# Nanobody design review: a putative lipoprotein from Imperialibacter

The target was a putative lipoprotein from Imperialibacter, or possibly one domain of it.

Target sequence: MKNVFWSLGGLFFISLFGCSNKEEIPVGVVEPQRMISILTDIHQLETEVASLKLTYDSSTALYKQQQQLLFDKHNVSDSVYTHSFEYYLEHVEMLDKIYAAVVDSLSVRRNMGPRKEPEESGESL

Starting nanobody: QVQLVESGGGVVQPGRSLRLSCAASGFKSSAGAMGWYRQAPGKQRELVASIATDGDNTNYADSVKGRFTISRDNSKNTMYLQMNSLKPEDTAVYYCAKSFFIFFMDGGLYWGQGTQVTVSS

The two are predicted to dock like this:
Amino acid sequence: MKNVFWSLGGLFFISLFGCSNKEEIPVGVVEPQRMISILTDIHQLETEVASLKLTYDSSTALYKQQQQLLFDKHNVSDSVYTHSFEYYLEHVEMLDKIYAAVVDSLSVRRNMGPRKEPEESGESL
Amino acid sequence: QVQLVESGGGVVQPGRSLRLSCAASGFKSSAGAMGWYRQAPGKQRELVASIATDGDNTNYADSVKGRFTISRDNSKNTMYLQMNSLKPEDTAVYYCAKSFFIFFMDGGLYWGQGTQVTVSS
């Protein structure tokens, strides 16, 4: 469903300051930089839950519980996140750029932290 | 445009087998968990089986455990569902779905158009 406020993002060009290179993102859709941060955390959580070797049902319950805390951390509601992800699913070139940055961010985290677990999230999309 | 195309459905007698295929095209990468859902007339769509990106982690609905096997070939960006010992209760439209998440069927799903499976004598 394409319910992006009809490119009203174009009206932000009349924000008028000449150096506006803001992405043409509909109002109510999370901006790419925030999506990168959110998705990086989600994939890290996904990997951590998988490493616990729980049953699928237990893993899903834990993941959903922790996902809500993650949304609070990013000051984003479930519905806004879901709407934003669906927007990017219909805009594959933008989604590809977001996921390239997610992969880079996950690689930096592995190199900075004393994490021992193999990490597969954010592999090329 | 990204697309998921199911194939392999049909009409079979109880006890027979079918193999469904889901070819994914237009995706930059084969990464992403995939799954099969089914919807029988008058029922809600339900997850039948799912498989993580690397093919090692699988999940099955209780009603199909031991009879159905999910697999994927990432070099062809294709997922399969081997359905053995089919029962009339397995009659449904079967949908392929793909996530961008490596492990869970979550984060918004792409859907195929579905393929009909009918098990009847």
């Amino acid at each position: 469903m394409k319910n992006v406020f009809w490119s009203l993002g174009g009206l932000f060009f009349i924000s008028l300051f000449g150096c506006s290179n803001k992405e043409e993102i509909p109002v109510g859709v999370v901006e790419p930089q925030r999506m990168i941060s959110i998705l990086t955390d989600i994939h890290q959580l996904e990997t951590e839950v998988a490493s616990l070797k729980l049953t699928y049902d237990s893993s899903t319950a834990l993941y959903k519980q922790q996902q809500q805390l993650l949304f609070d951390k990013h000051n984003v509601s479930d519905s806004v996140y879901t709407h934003s992800f669906e927007y990017y699913l219909e805009h594959v070139e933008m989604l590809d750029k977001i996921y390239a940055a997610v992969v880079d961010s996950l690689s930096v985290r592995r190199n900075m932290g004393p994490r021992k677990e193999p990490e597969e999230s954010g592999e090329s999309l | 445009q990204v697309q998921l195309v199911e194939s392999g459905g049909g009409v079979v007698q109880p006890g027979r087998s079918l193999r469904l295929s889901c070819a994914a095209s237009g995706f930059k990468s084969s990464a992403g968990a995939m799954g099969w859902y089914r919807q029988a007339p008058g029922k809600q769509r339900e997850l039948v089986a799912s498989i993580a990106t690397d093919g090692d982690n699988t999940n099955y609905a209780d009603s199909v455990k031991g009879r159905f096997t999910i697999s994927r070939d990432n070099s062809k960006n294709t997922m399969y569902l081997q359905m053995n010992s089919l029962k009339p209760e397995d009659t449904a439209v079967y949908y392929c779905a793909k996530s961008f998440f490596i492990f869970f069927m979550d984060g918004g799903l792409y859907w195929g158009q579905g393929t009909q499976v009918t098990v009847s004598s």

All structures and effects described here were computed, not measured by experiment.

## Candidate 1: I102K, F104L, Y110R

The I102K, F104L, Y110R variant lost predicted strength against the starting design. In the binder's CDR3, I102 had made a backbone hydrogen bond to target E46, F104 had grazed target Y56, and Y110 had rested on target L89. The variant could not be placed reliably, so its contacts offered no explanation.

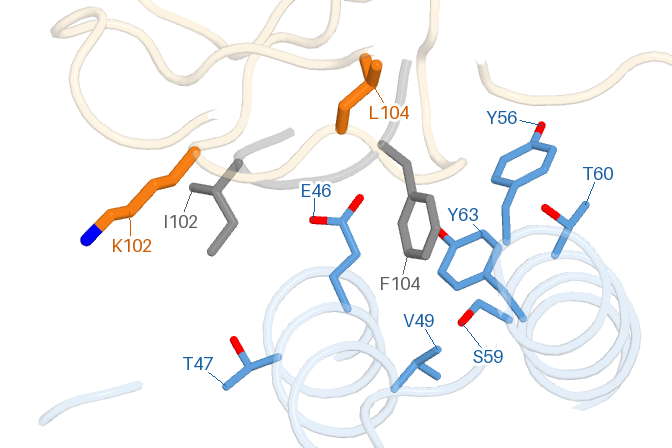
I102K and F104L near target E46, Y56 and Y63, with old side chains gray, new ones orange and target residues blue. These views use one predicted model apiece and draw its polar contacts as dashes; the text counts only contacts that most of the models share.

## Candidate 2: A31I

A31I was a large predicted improvement and became the working design. In CDR1, alanine had only brushed target S124, whereas isoleucine lay against target H43 and Y99 in a shifted pose. The larger, branched side chain probably covered ring surfaces that a methyl group could not reach.

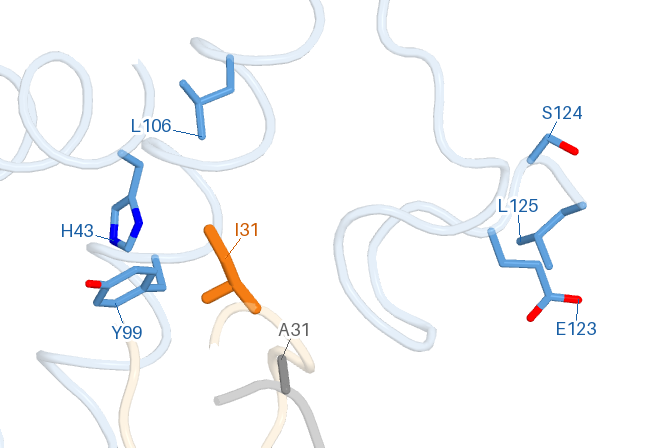
A31I with target H43, Y99 and S124.

## Candidate 3: K28T, I102L

When K28T and I102L entered the working design, predicted binding declined sharply. Binder K28 had leaned on target D96, and threonine hydrogen-bonded to it, while L102 kept the backbone bond to target E46. The pose shifted: binder F104 gained contacts, but I31, F101 and F103 lost target H43, L39 and V49, respectively. The new bonds apparently did not repay the lost packing.

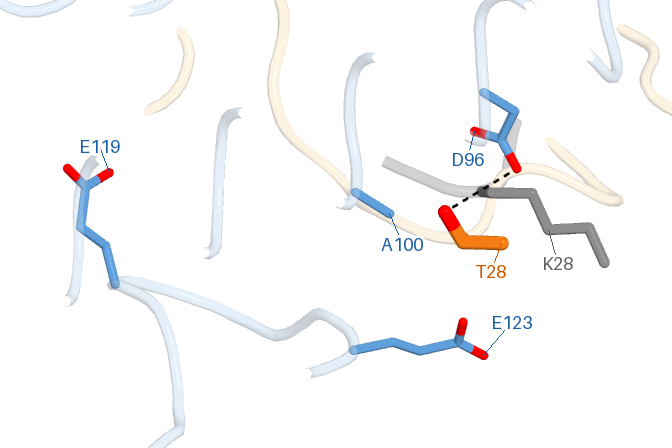
K28T with target D96 and A100.

## Candidate 4: I31A, N57E, M105T

For I31A, N57E and M105T, the prediction was worse binding. Restoring alanine gave up target H43 and Y99, binder E57 lost a faint contact with target A50, and T105 traded methionine's contact with target K64 for a graze of Y63. Given candidate 2, the reversal at binder position 31 probably contributed.

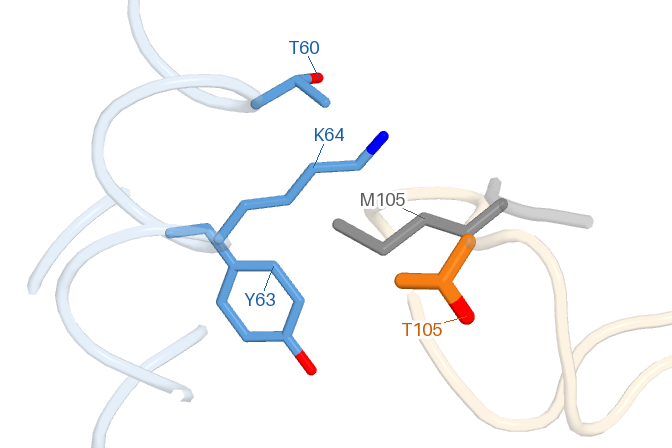
M105T with target T60, Y63 and K64.

## Candidate 5: K28T

Where K28T was made alone, predicted affinity fell steeply. Threonine still met target D96, but the pose moved and, despite new contacts elsewhere, binder F101 lost target L39 and F85. Lysine's length and positive charge beside the aspartate may have helped hold the binder in place. This mutation could by itself account for candidate 3.

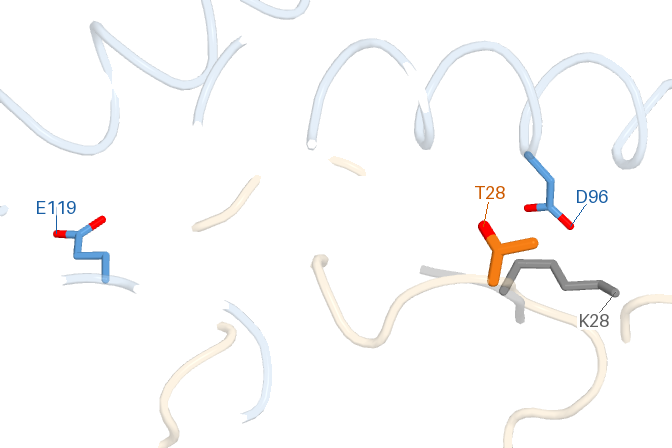
K28T with target D96 and E119.

## Candidate 6: F100Y, G108R

Upon F100Y and G108R, the complex was predicted to form about as readily, and the pair was not kept. Tyrosine retained phenylalanine's contacts with target F85, L89, L95 and Y99. Where glycine had skimmed target F85, E86 and L89, arginine formed a salt bridge with D78, hydrogen-bonded to T82 and lay along Y81 and F85. The cost of desolvating and ordering arginine may have cancelled these gains.

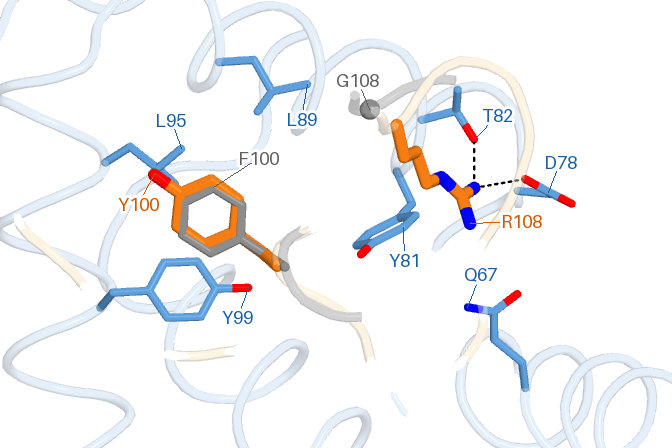
F100Y and G108R with target D78, Y81, T82, L95 and Y99.

## Candidate 7: I31H

The I31H variant's modelled interaction lost strength against the working design. Histidine kept target Y99 but not H43, and binder F100 came away from target F85 and L89. A flat, polar ring seemed to suit this spot less well than aliphatic isoleucine.

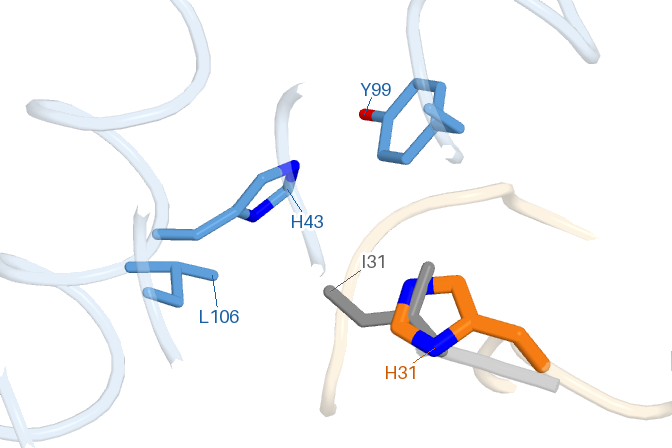
I31H with target H43, Y99 and L106.

## Candidate 8: F100Y, G108L

F100Y with G108L was a predicted improvement and became the working design. Binder Y100 again kept phenylalanine's partners, while L108 settled onto target F85, E86 and L89, which glycine had hardly reached. Only position 108 differed from candidate 6, so leucine outperformed arginine, probably by covering this largely nonpolar patch without burying a charge. The contribution of F100Y was not isolated.

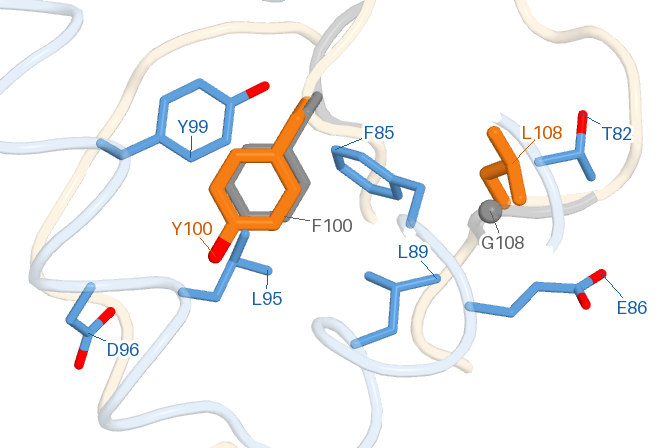
F100Y and G108L with target F85, E86, L89, L95 and Y99.

## Candidate 9: I31D, Y110I

When I31D and Y110I were introduced, predicted binding declined greatly. Aspartate lost target H43 and Y99, and binder I110 scarcely reached target L89, whose backbone tyrosine had hydrogen-bonded. The pose shifted, also breaking contacts with target Y56, V92 and D96. Either the charge at a packing site or the missing phenol ring could have been responsible.

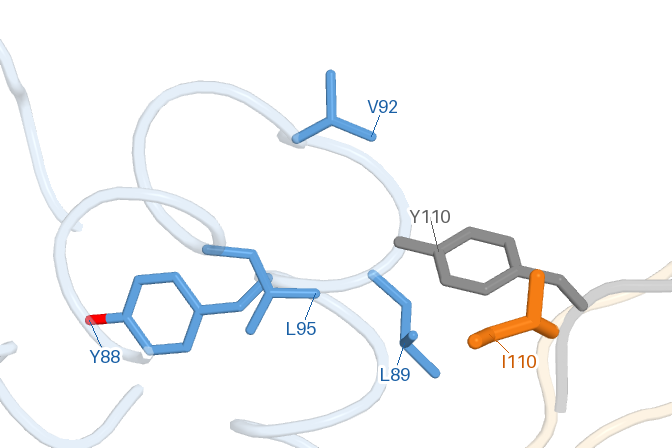
Y110I with target Y88, L89, V92 and L95.

## Candidate 10: K28R, S29Y, L109I

K28R, S29Y and L109I together were expected to bind worse. Arginine added a salt bridge to target D96, and tyrosine engaged target D96 and Y99 where serine had made only glancing contact. However, binder I109 lost leucine's light touch on target L89, Y110 lost its hydrogen bond there, and framework V2 left target V92. The CDR1 gains may have come at the expense of that neighboring edge.

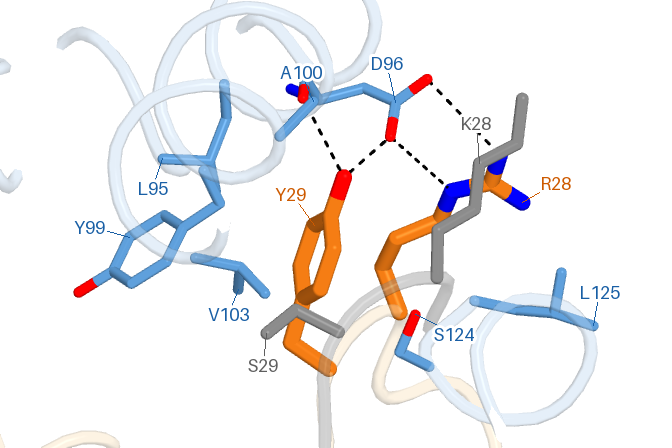
S29Y and K28R with target D96, Y99 and V103.

## Candidate 11: N59V, I102L, D106E

Where N59V, I102L and D106E were made, predicted affinity was preserved, and the working design stayed unchanged. Binder V59 met target Y56 as asparagine had, L102 kept the backbone bond to target E46, and neither acid at binder position 106 made lasting contact.

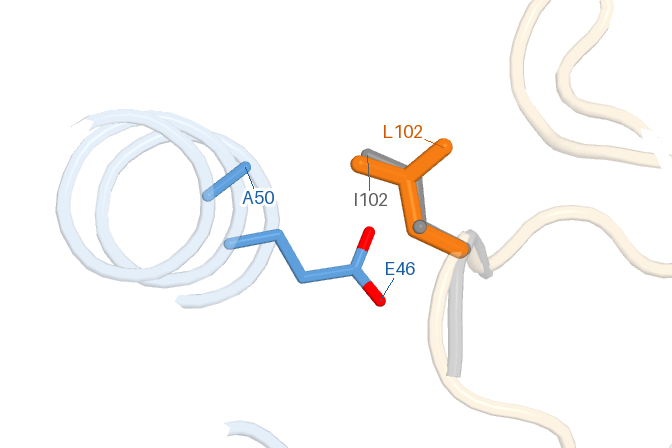
I102L with target E46 and A50.

## Candidate 12: F104M, M105D, L109A

Upon F104M, M105D and L109A, the modelled complex formed more readily, and all three joined the working design. The contacts did not explain the gain. Binder M104 kept a backbone hydrogen bond to target Y56, and A109 stayed marginal to target L89. Binder D105 merely grazed target K64, whereas methionine had covered T60, Y63 and K64. Attraction between aspartate and lysine may have helped, but no mutation was tested alone.

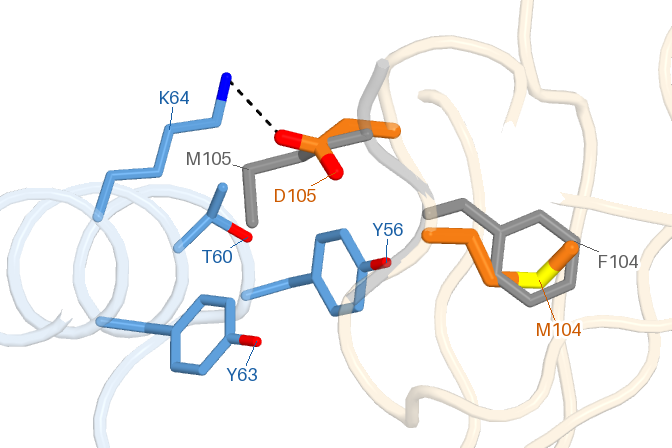
M105D and F104M with target Y56, T60, Y63 and K64.

## Candidate 13: Y100N, F103L

The Y100N, F103L variant lost much of its predicted strength. Binder Y100 had covered target F85, L95 and Y99, and F103 had nestled among target E46, V49, A50, Y56, S59 and Y63. The binder now docked differently, with N100 at target Q66 and L103 at target D41 and Q44. One or both rings probably anchored the earlier pose.

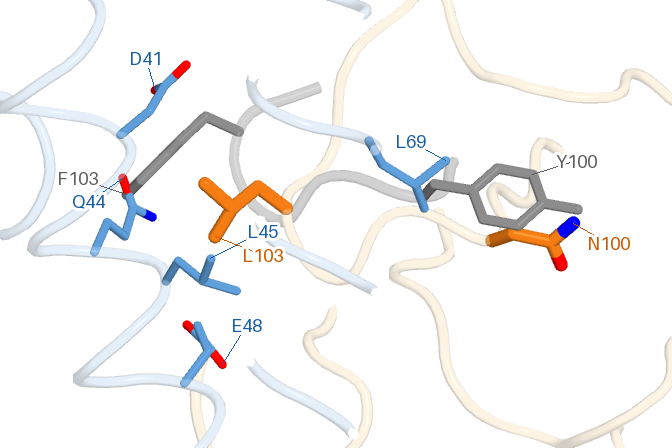
F103L and Y100N near target D41 and Q44, with the old binder laid onto the new pose.

## Candidate 14: I102L

I102L alone was neutral in the prediction and was not adopted. Leucine touched target E46 and kept the backbone hydrogen bond, which needs no particular side chain. Elsewhere, binder Y110 gained target L95 while binder V2 lost target V92.

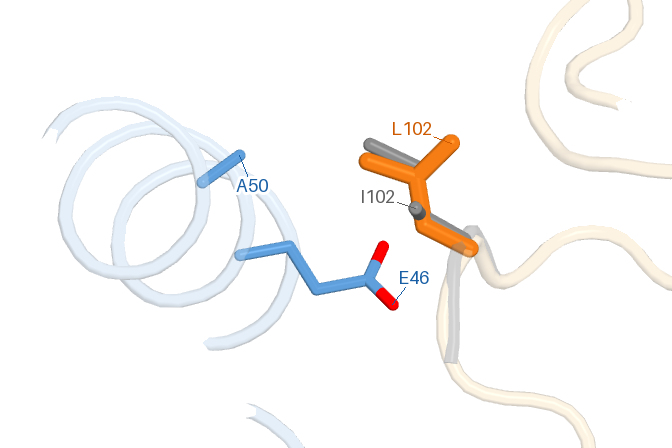
I102L beside target E46 and A50.

## Candidate 15: K28Y

When K28Y was introduced, predicted binding declined. Tyrosine sat against target D96 just as lysine had, so contacts alone did not explain it. Together with K28T, the result suggested a preference for positive charge near this aspartate.

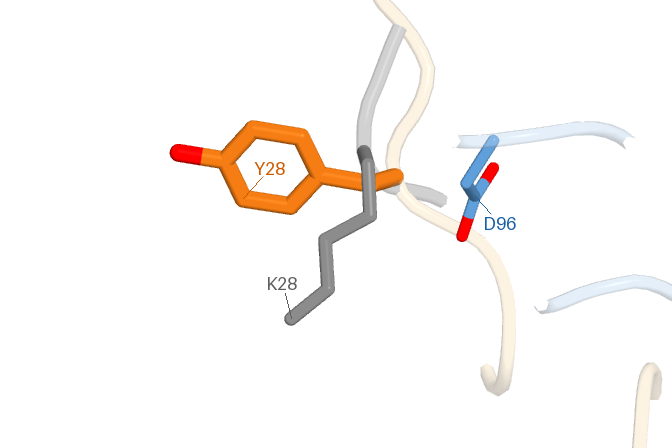
K28Y with target D96.

## Candidate 16: S29L, Y100L, F101L

For S29L, Y100L and F101L, the prediction was far worse binding. No dependable pose emerged. Binder S29 had been peripheral, but Y100 had covered target F85, L95 and Y99, and F101 had sat among target L39, I42, H43, E46 and F85. Leucine, though hydrophobic, may have been too small to replace these rings.

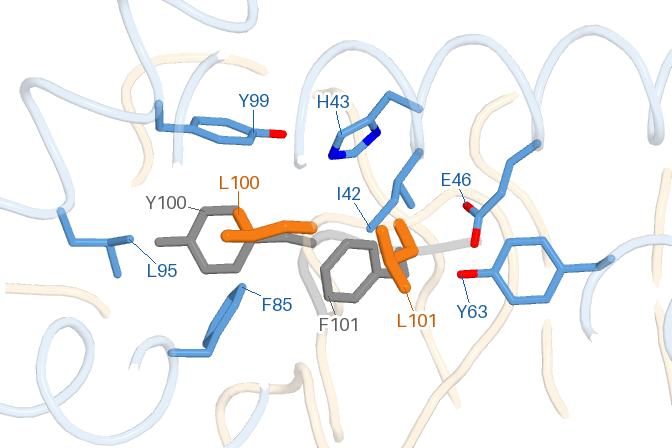
F101L and Y100L with target I42, H43, F85, L95 and Y99.

## Candidate 17: D54E, I102L

With D54E and I102L, computed affinity was preserved, and neither was carried forward. Binder position 54, in CDR2, made no persistent contact with either acid in place, and L102 again kept the backbone bond to target E46.

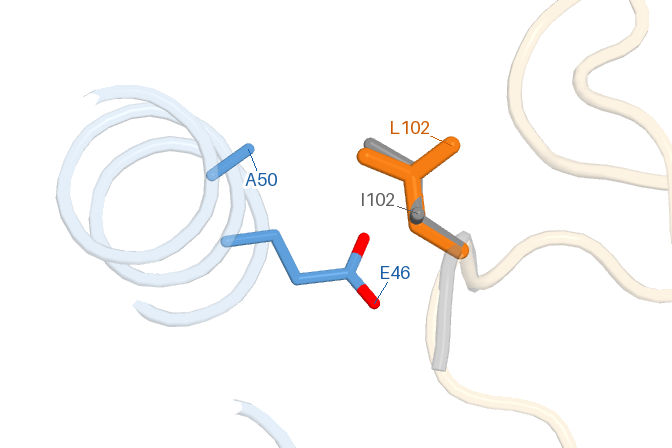
I102L near target E46 and A50.

## Candidate 18: K28R, F101S, D105W

Upon K28R, F101S and D105W, the complex was predicted to form far less readily. Arginine again made a salt bridge with target D96, and tryptophan only skimmed target Y56 instead of K64. Serine hydrogen-bonded to target E46 but gave up phenylalanine's packing, and binder F103 lost its own backbone bond to that glutamate. Removing the ring was the likeliest cause, though it was not isolated.

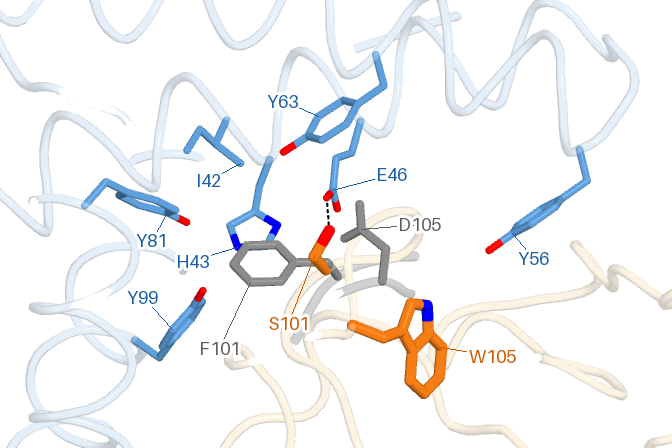
F101S and D105W with target I42, H43, E46 and Y56.

## The resulting design

The best design was candidate 12, carrying A31I, F100Y, F104M, M105D, G108L and L109A. It was predicted to bind far better than the starting nanobody, with a confidently modelled interface.

Final sequence: QVQLVESGGGVVQPGRSLRLSCAASGFKSSIGAMGWYRQAPGKQRELVASIATDGDNTNYADSVKGRFTISRDNSKNTMYLQMNSLKPEDTAVYYCAKSYFIFMDDGLAYWGQGTQVTVSS

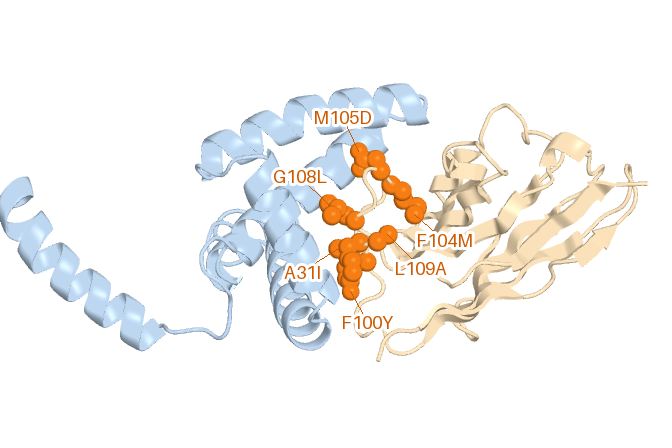
The whole final complex, with the target pale blue, the binder pale orange and side chains that differ from the start as orange spheres.

## What this target wants from a binder

The predictions favored an aromatic CDR3 against the target's helices: tyrosine or phenylalanine at binder position 100 on target F85, L95 and Y99, F101 beside target L39, I42 and H43, and F103 among target V49, Y56 and Y63. The backbone of binder residues 102 to 104 hydrogen-bonded to target E46 and Y56, and position 102 accepted isoleucine or leucine.

Around that core, they favored aliphatic binder I31 against target H43 and Y99, L108 against target F85 and E86, and K28 beside target D96. Binder Y110, bonded to the backbone of target L89, also seemed worth keeping, although it was never changed alone.

The predictions argued against small or polar residues at binder position 31, uncharged replacements for K28, and combinations that removed rings at 100, 101, 103 or 110. Extra salt bridges and hydrogen bonds did not reliably improve predicted binding, particularly when existing packing was lost.